Q: The target is the YrbA protein from Oceanospirillaceae: MQTCEVETIIQAAMPEADIDVSGEECNFTVAIISERFEGQNLMQRQKGVLALFEEPLKTGRLHALTIKAFTPAQYAEMQNTFLVQLES

The starting design is a 70-residue minibinder: SVSMADARRALRLFAANGYRPVRARDSKGRTLLAMPHHDDPGPAIVAIIIEDKNGEPIDVTWFNLRAILQ

Co-folded model of the target and the binder:
């Protein structure tokens, strides 16, 4: 699979999401930012995204998938922590 | 990405234990948990969950076991 194909699958299911796909060949990391994840724990967010890729994982077109799912607030907080560390 | 050595050890332990959940510690004290995909009757898909020192899950990678046993 290609990164553009992975991004297209996610964007079709989550039109409002900001998506970044990295990796190569069959091993990808996806970062997804959407308010739809509000109120969900880590495993709920993981399973919701994983469902989009069950077929390519089972057939071996996709070998490994790392899923990082954030609300916009969670993502902003992560970036603020980085900036605070630089100022100290 | 997550440590490849730790992911491979967790997958090896998972396979050796017949698809039952297993835990291993890495050299840095993090806990790796290998779990089958619950709805997969042939456990080709496994979750490698990394937990912090408090046992909270902080990262998950999903693997096709047949694809990574090259």
């Amino acid at each position: 699979m290609q990164t553009c194909e992975v991004e297209t699958i996610i964007q079709a299911a989550m039109p409002e999401a900001d998506i970044d796909v990295s990796g190569e060949e069959c091993n990808f990391t996806v970062a997804i930012i959407s308010e739809r994840f509000e109120g969900q724990n880590l495993m709920q967010r993981q399973k919701g995204v994983l469902a989009l890729f069950e077929e390519p994982l089972k057939t071996g077109r996709l070998h490994a998938l790392t899923i990082k799912a954030f609300t916009p607030a969670q993502y902003a907080e992560m970036q603020n922590t980085f900036l605070v560390q630089l100022e100290s | 990405s997550v440590s490849m050595a730790d992911a491979r050890r967790a997958l090896r332990l998972f396979a050796a234990n017949g698809y039952r959940p297993v835990r291993a510690r890495d050299s840095k004290g993090r806990t790796l948990l290998a779990m089958p995909h619950h709805d997969d009757p042939g456990p080709a898909i496994v979750a490698i969950i990394i937990e912090d020192k408090n046992g909270e899950p902080i990262d998950v990678t999903w693997f096709n076991l047949r694809a990574i046993l090259q």

A: Every structure and outcome here is a computed prediction, and no binding has been measured.

Q: The first trial mutates the binder with G42E/D59E. Loop residue Gly42 has no steady target contact, while Asp59, on strand 4, forms a salt bridge with target Lys68. For binding, is this an upgrade or a downgrade?

A: A predicted upgrade, and both mutations carry forward. Glu42 makes no steady contact either, and Glu59 rests against target Thr66 in place of the salt bridge. These contacts don't explain the gain.

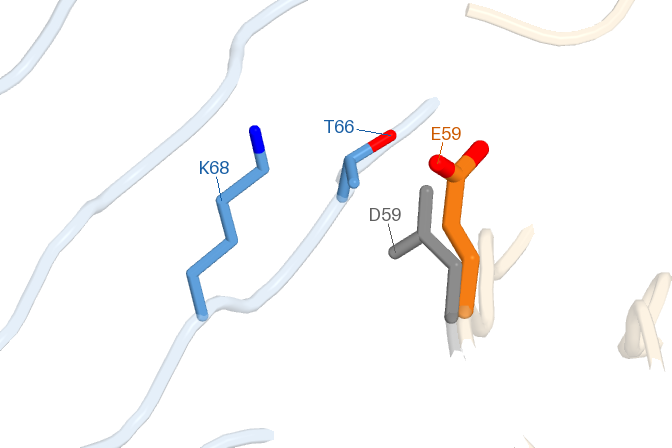
D59E beside target Thr66 and Lys68, with the old side chain gray, the new one orange and target residues blue. The close-ups each come from a single predicted structure, whose polar contacts are dashed; the description keeps to bonds found in a majority of the models.

Q: In I45V/T61L, Ile45 on strand 3 lies against target Glu54, Leu57 and Lys58, and Thr61 on strand 4 hydrogen-bonds to target Thr66. Is the pair tolerated without loss of affinity?

A: Yes, predicted affinity is about unchanged, though the pair isn't kept. Val45 still meets Leu57 and Lys58, and Leu61 leans on Thr66, so packing may make up for the lost hydrogen bond.

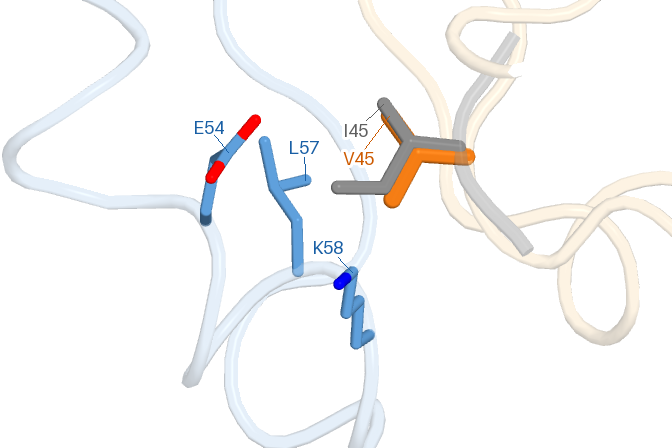
I45V with target Glu54, Leu57 and Lys58.

Q: A44L/W62L changes loop residue Ala44, which grazes target Lys58, and Trp62 on strand 4. The tryptophan contacts target Met43, Gln46, Leu50 and Ile67, hydrogen-bonds to Gln46 and pairs its backbone with Leu65. Does this damage the interface?

A: No, modelled binding roughly holds, and the best design so far stays. Leu44 has no steady contact. Leu62 keeps the backbone pairing and sits against target Leu50 and Leu57, apparently supplying enough hydrophobic surface.

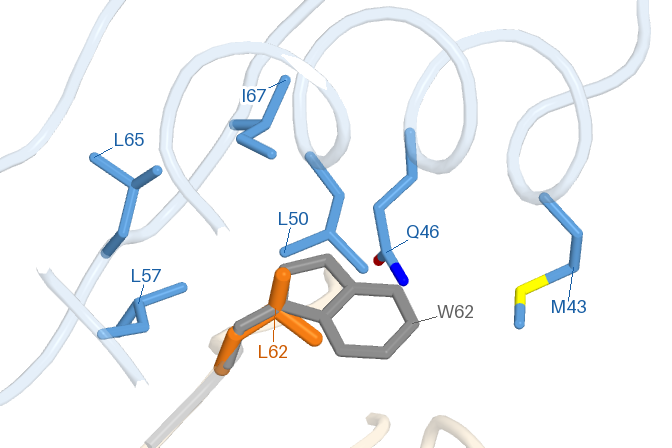
W62L among target Met43, Gln46, Leu50, Leu57, Leu65 and Ile67.

Q: H37F/W62I replaces that tryptophan and loop residue His37, which touches target Leu50 and hydrogen-bonds to Glu54. Where does it stand relative to the best design so far?

A: Far behind in predicted binding, so it is dropped. The binder can't be placed reliably, leaving no contacts to read. Phenylalanine cannot make histidine's hydrogen bond and isoleucine is much smaller than tryptophan, so either could contribute.

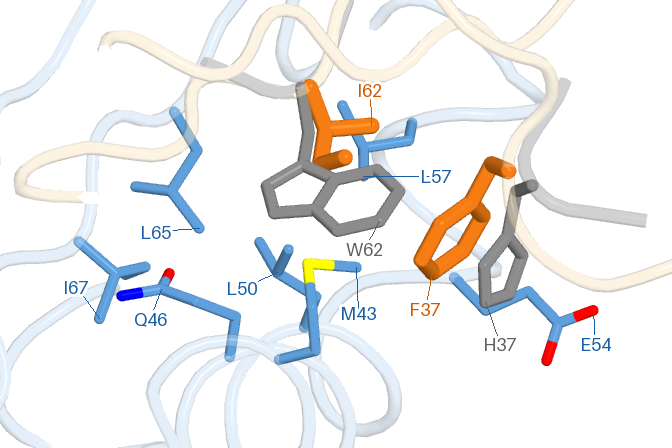
H37F/W62I near target Met43, Gln46, Leu50 and Glu54.

Q: I45A/N64T alters Ile45, against target Glu54, Leu57 and Lys58, and Asn64 on strand 4, which hydrogen-bonds to the backbones of target Leu57 and His63. Upgrade or downgrade?

A: A predicted downgrade, and it isn't kept. Ala45 only brushes Leu57. Thr64 touches Leu57 and retains the backbone pairing with His63, but loses the hydrogen bond to Leu57. Both side chains may be too short for their roles.

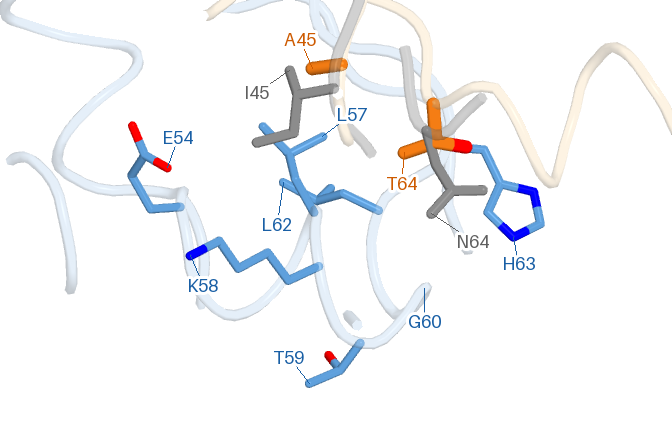
I45A/N64T with target Glu54, Leu57, Lys58 and His63.

Q: E59Y/W62D replaces Glu59, resting on target Thr66, and Trp62, covering the patch around target Leu50. Is it tolerated?

A: No, predicted affinity falls steeply, and the pair is discarded. No dependable bound arrangement emerges. Burying aspartate's charge on a largely hydrophobic patch is probably costly, although the tyrosine's share is unknown.

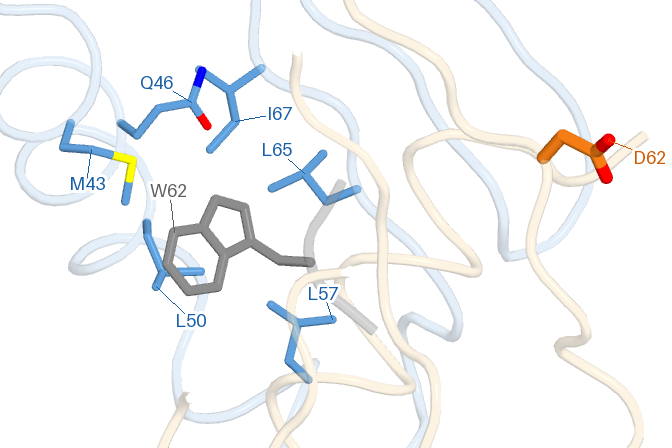
W62D laid onto the earlier design's pose, near target Met43, Leu50 and Ile67.

Q: W62L/N64L changes Trp62 on that patch and Asn64, whose side chain bonds to the backbone of target Leu57. Can you tell me whether it damages the interface?

A: Yes, binding is expected to suffer badly, so it is set aside. The binder's placement is uncertain. Since W62L is tolerated alongside A44L, suspicion falls on Leu64, whose side chain cannot hydrogen-bond, or on the combination.

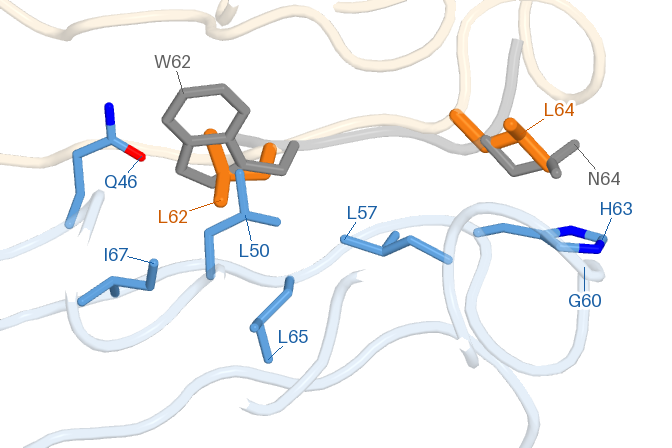
W62L/N64L beside target Leu50, Leu57, His63 and Leu65.

Q: In T61R/F63I, Thr61 hydrogen-bonds to target Thr66, and Phe63, also on strand 4, covers target Ala64. Where does this variant stand?

A: Behind the best design so far, by prediction, and it goes no further. Arg61 lies against Thr66 without the hydrogen bond, and Ile63 only skims target His63 and Ala64. Leucine at 61 loses that bond at little cost, so the missing ring or the added charge seems the likelier cause.

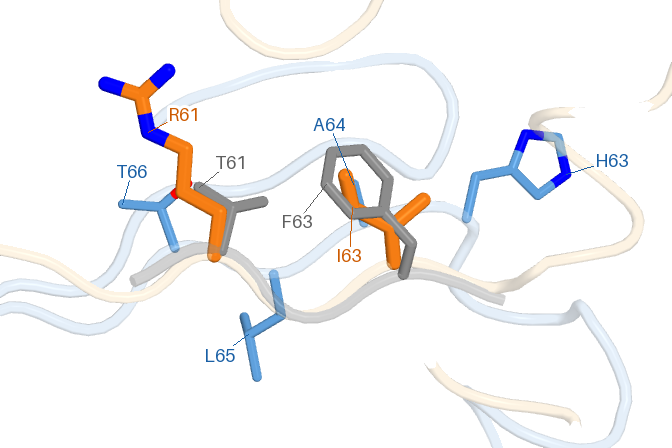
T61R/F63I opposite target His63, Ala64, Leu65 and Thr66.

Q: T61L/W62V replaces Thr61, bonded to target Thr66, and Trp62, spread across target Met43, Gln46, Leu50 and Ile67. Is that an upgrade or a downgrade?

A: A large computed downgrade, which is dropped. Leu61 hardly reaches target Leu65 and Thr66. Val62 keeps the backbone pairing and touches target Leu50 and Leu57. T61L is tolerated alongside I45V, which suggests that valine fills this site too poorly.

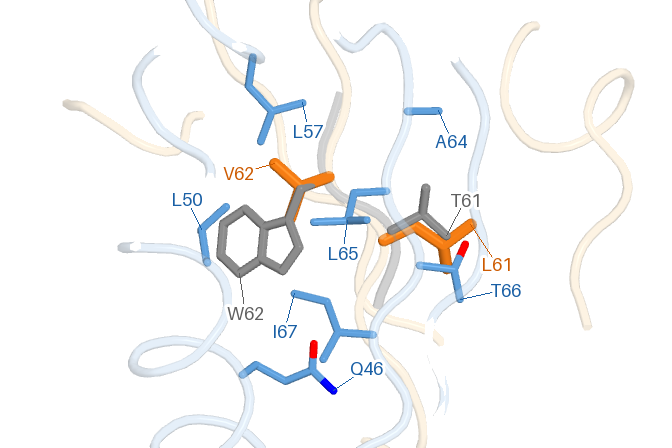
T61L/W62V with target Leu50, Leu57, Leu65 and Thr66.

Q: V60S/W62I changes the same tryptophan and Val60, which sits on strand 4 against target Gln46. Is it tolerated without loss of affinity?

A: No, predicted affinity drops, and neither mutation stays. Ser60 makes only glancing contacts. Ile62 keeps the backbone pairing but packs against target Leu50 alone. Binder His38 gains a hydrogen bond to target Glu54, apparently too little to offset the thinner packing.

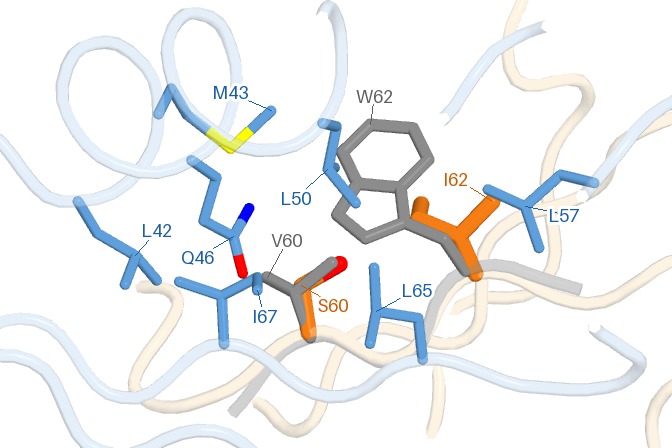
V60S/W62I near target Gln46, Leu50, Leu65 and Ile67.

Q: In H38D/V60R, loop residue His38 grazes target Glu54, and Val60 rests on target Gln46. Does the pair damage the interface?

A: No, predicted binding benefits greatly, making this the best design so far. Asp38 has no steady contact, while Arg60 lies along target Met43 and Gln46 and hydrogen-bonds to the latter. Binder Asn64 adds a bond to the backbone of target Lys58, but Trp62 loses its Met43 contact and Gln46 bond. Arginine's reach might help, though this trial can't separate the two mutations.

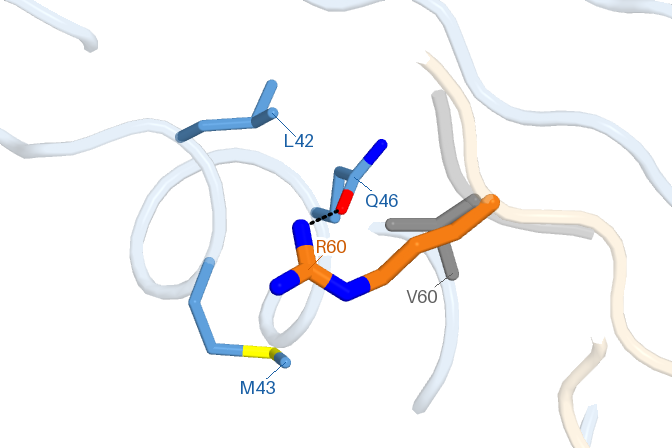
V60R beside target Leu42, Met43 and Gln46.

Q: T61S/W62G alters Thr61, bonded to target Thr66, and Trp62, now against target Gln46, Leu50 and Ile67. Where does it stand relative to the best design so far?

A: Far behind in the predictions, so it is discarded. Ser61 preserves threonine's contacts, but Gly62 keeps only the backbone pairing, and binder Arg60 loses its Gln46 bond. Despite new contacts elsewhere, uncovering the hydrophobic patch probably dominates.

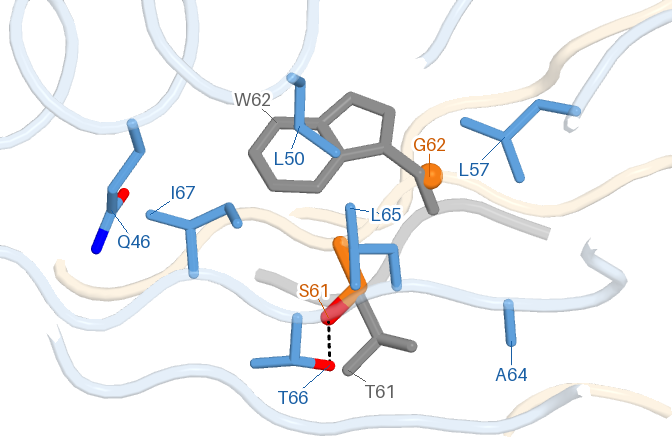
T61S/W62G with target Gln46, Leu50, Thr66 and Ile67.

Q: In H37L/N64D, His37 hydrogen-bonds to target Glu54, and Asn64 to the backbones of target Leu57, Lys58 and His63. Upgrade or downgrade?

A: A large predicted downgrade, and it isn't kept. Leu37 touches target Leu50 and Glu54 without a hydrogen bond. Asp64 keeps the His63 pairing but loses the bonds to Leu57 and Lys58, plausibly because aspartate cannot donate to backbone carbonyls. Either mutation could be responsible.

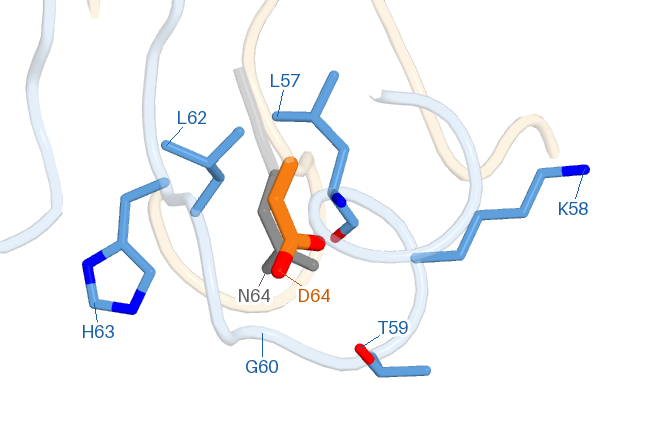
N64D near target Leu57, Lys58 and His63.

Q: A44L/I45K replaces Ala44, against target Lys58, and Ile45, against target Leu57 and Lys58. Is it tolerated?

A: No, much of the predicted affinity is lost, and the pair is dropped. The complex is too uncertain to show contacts. A44L is tolerated in an earlier pairing, so the likelier problem is Lys45 bringing a positive charge beside the target's leucine and lysine.

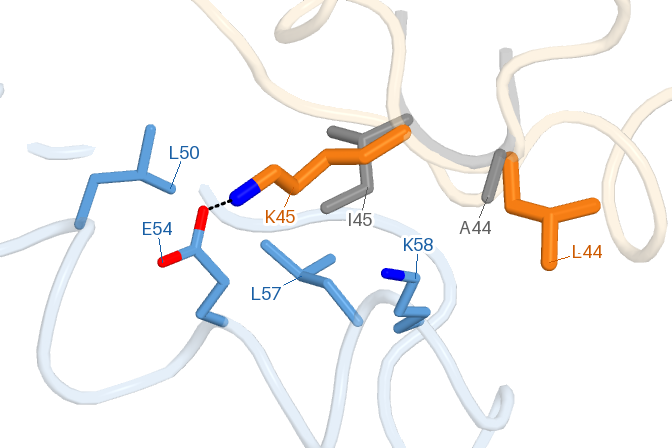
A44L/I45K with target Leu50, Glu54, Leu57 and Lys58.

Q: A24I/R60V changes Ala24 on strand 1, which has no steady target contact, and Arg60, which touches target Met43 and bonds to Gln46. Does this harm the interface?

A: No, modelled binding improves, and both mutations carry forward. Ile24 also lacks steady contact, and Val60 rests on Gln46. Binder Ile49 and Trp62 now reach Met43, and binder Pro57 meets target Leu42. Arginine therefore looks dispensable, and Ile24 may act indirectly through the binder's fold.

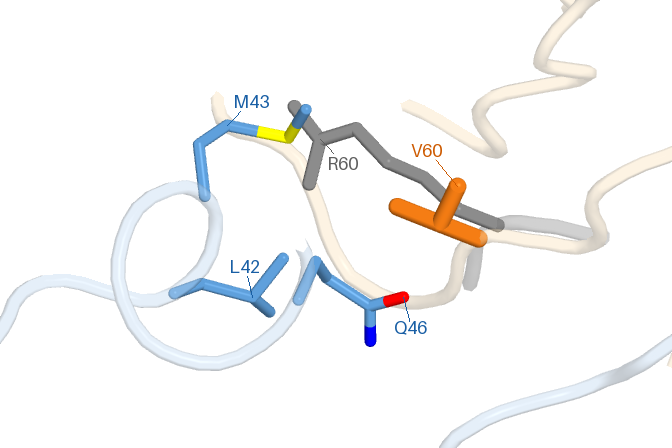
R60V beside target Leu42, Met43 and Gln46.

Q: In F63N/N64E, Phe63 covers target Ala64, and Asn64 bonds to the backbones of target Leu57, Lys58 and His63. Where does this variant stand?

A: Predicted binding is far behind the best design so far, which stays. No trustworthy placement emerges. Losing the aromatic ring and pointing a negative charge toward backbone carbonyls could both hurt.

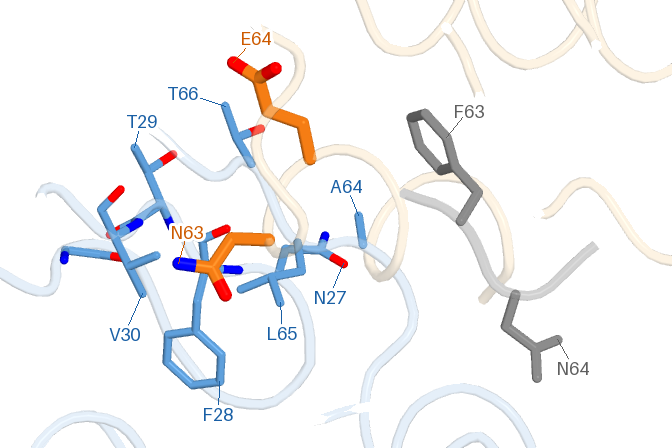
F63N/N64E laid onto the earlier design's pose, with target Asn27, Ala64, Leu65 and Thr66.

Q: E59G/V60N replaces Glu59, which now touches target Thr66 and forms a salt bridge with Lys68, and Val60, against target Gln46. Is it an upgrade or a downgrade?

A: A large computed downgrade, so it is set aside. Asn60 hydrogen-bonds to Gln46, but Gly59 merely brushes target Leu42. The lost salt bridge may matter, and glycine and asparagine both tend to favor strands less than the residues they replace.

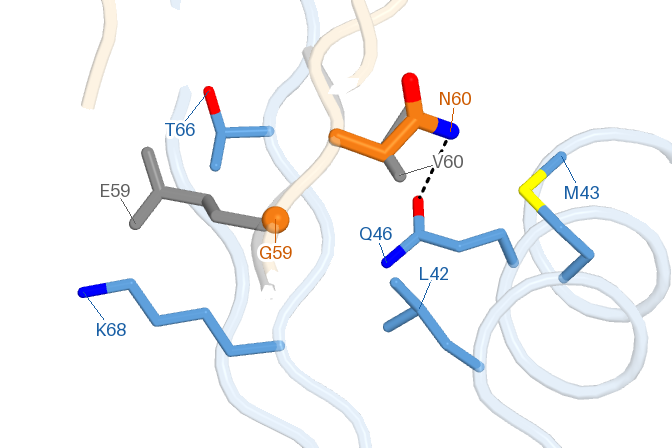
E59G/V60N near target Leu42, Gln46, Thr66 and Lys68.

Q: F63Y/A67L changes Phe63, over target Ala64, and Ala67 on helix 2, against target His63. Is it tolerated without loss of affinity?

A: Yes, expected affinity is about the same, and the pair isn't adopted. Tyr63 still covers Ala64, probably because it retains the ring. Leu67 touches target Gly60 as well as His63, with no evident benefit.

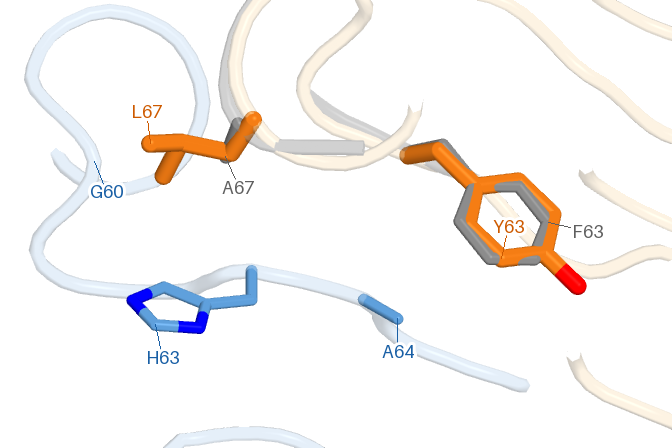
F63Y/A67L with target Gly60, His63 and Ala64.

Q: Which design is best overall?

A: The one carrying A24I/H38D/G42E/D59E, predicted to bind far better than the start, with a confidently modelled interface: SVSMADARRALRLFAANGYRPVRIRDSKGRTLLAMPHDDDPEPAIVAIIIEDKNGEPIEVTWFNLRAILQ

Of its mutated residues, only Glu59 steadily touches the target, so direct contacts leave much of the gain unexplained.

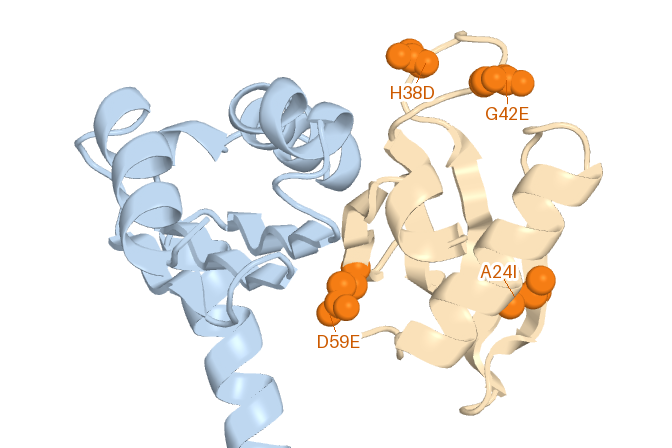
The final complex, with the target pale blue, the binder pale orange and side chains that differ from the start as orange spheres.

Q: What does this target want from a binder?

A: The predictions favor a strand that pairs with the target's backbone at His63 and Leu65. Binder position 62 needs a large hydrophobic side chain over target Leu50: tryptophan reaches widely, and leucine can suffice. Position 64 favors asparagine, whose amide bonds to the backbone of target Leu57 and Lys58.

Around these, the favored binder has Glu59 near target Lys68, Val60 against target Gln46 and an aromatic ring at 63 over target Ala64. Binder Thr61 bonds to target Thr66, though leucine can serve. Beyond that strand, isoleucine or valine at 45 covers target Leu57 and Lys58, and binder His37 bonds to target Glu54.

Because the mutations come in pairs, individual blame is an inference. Still, the predictions argue against small, beta-branched or acidic residues at binder position 62, alanine or lysine at 45, glycine in the pairing strand, and giving up Asn64 or the ring at 63.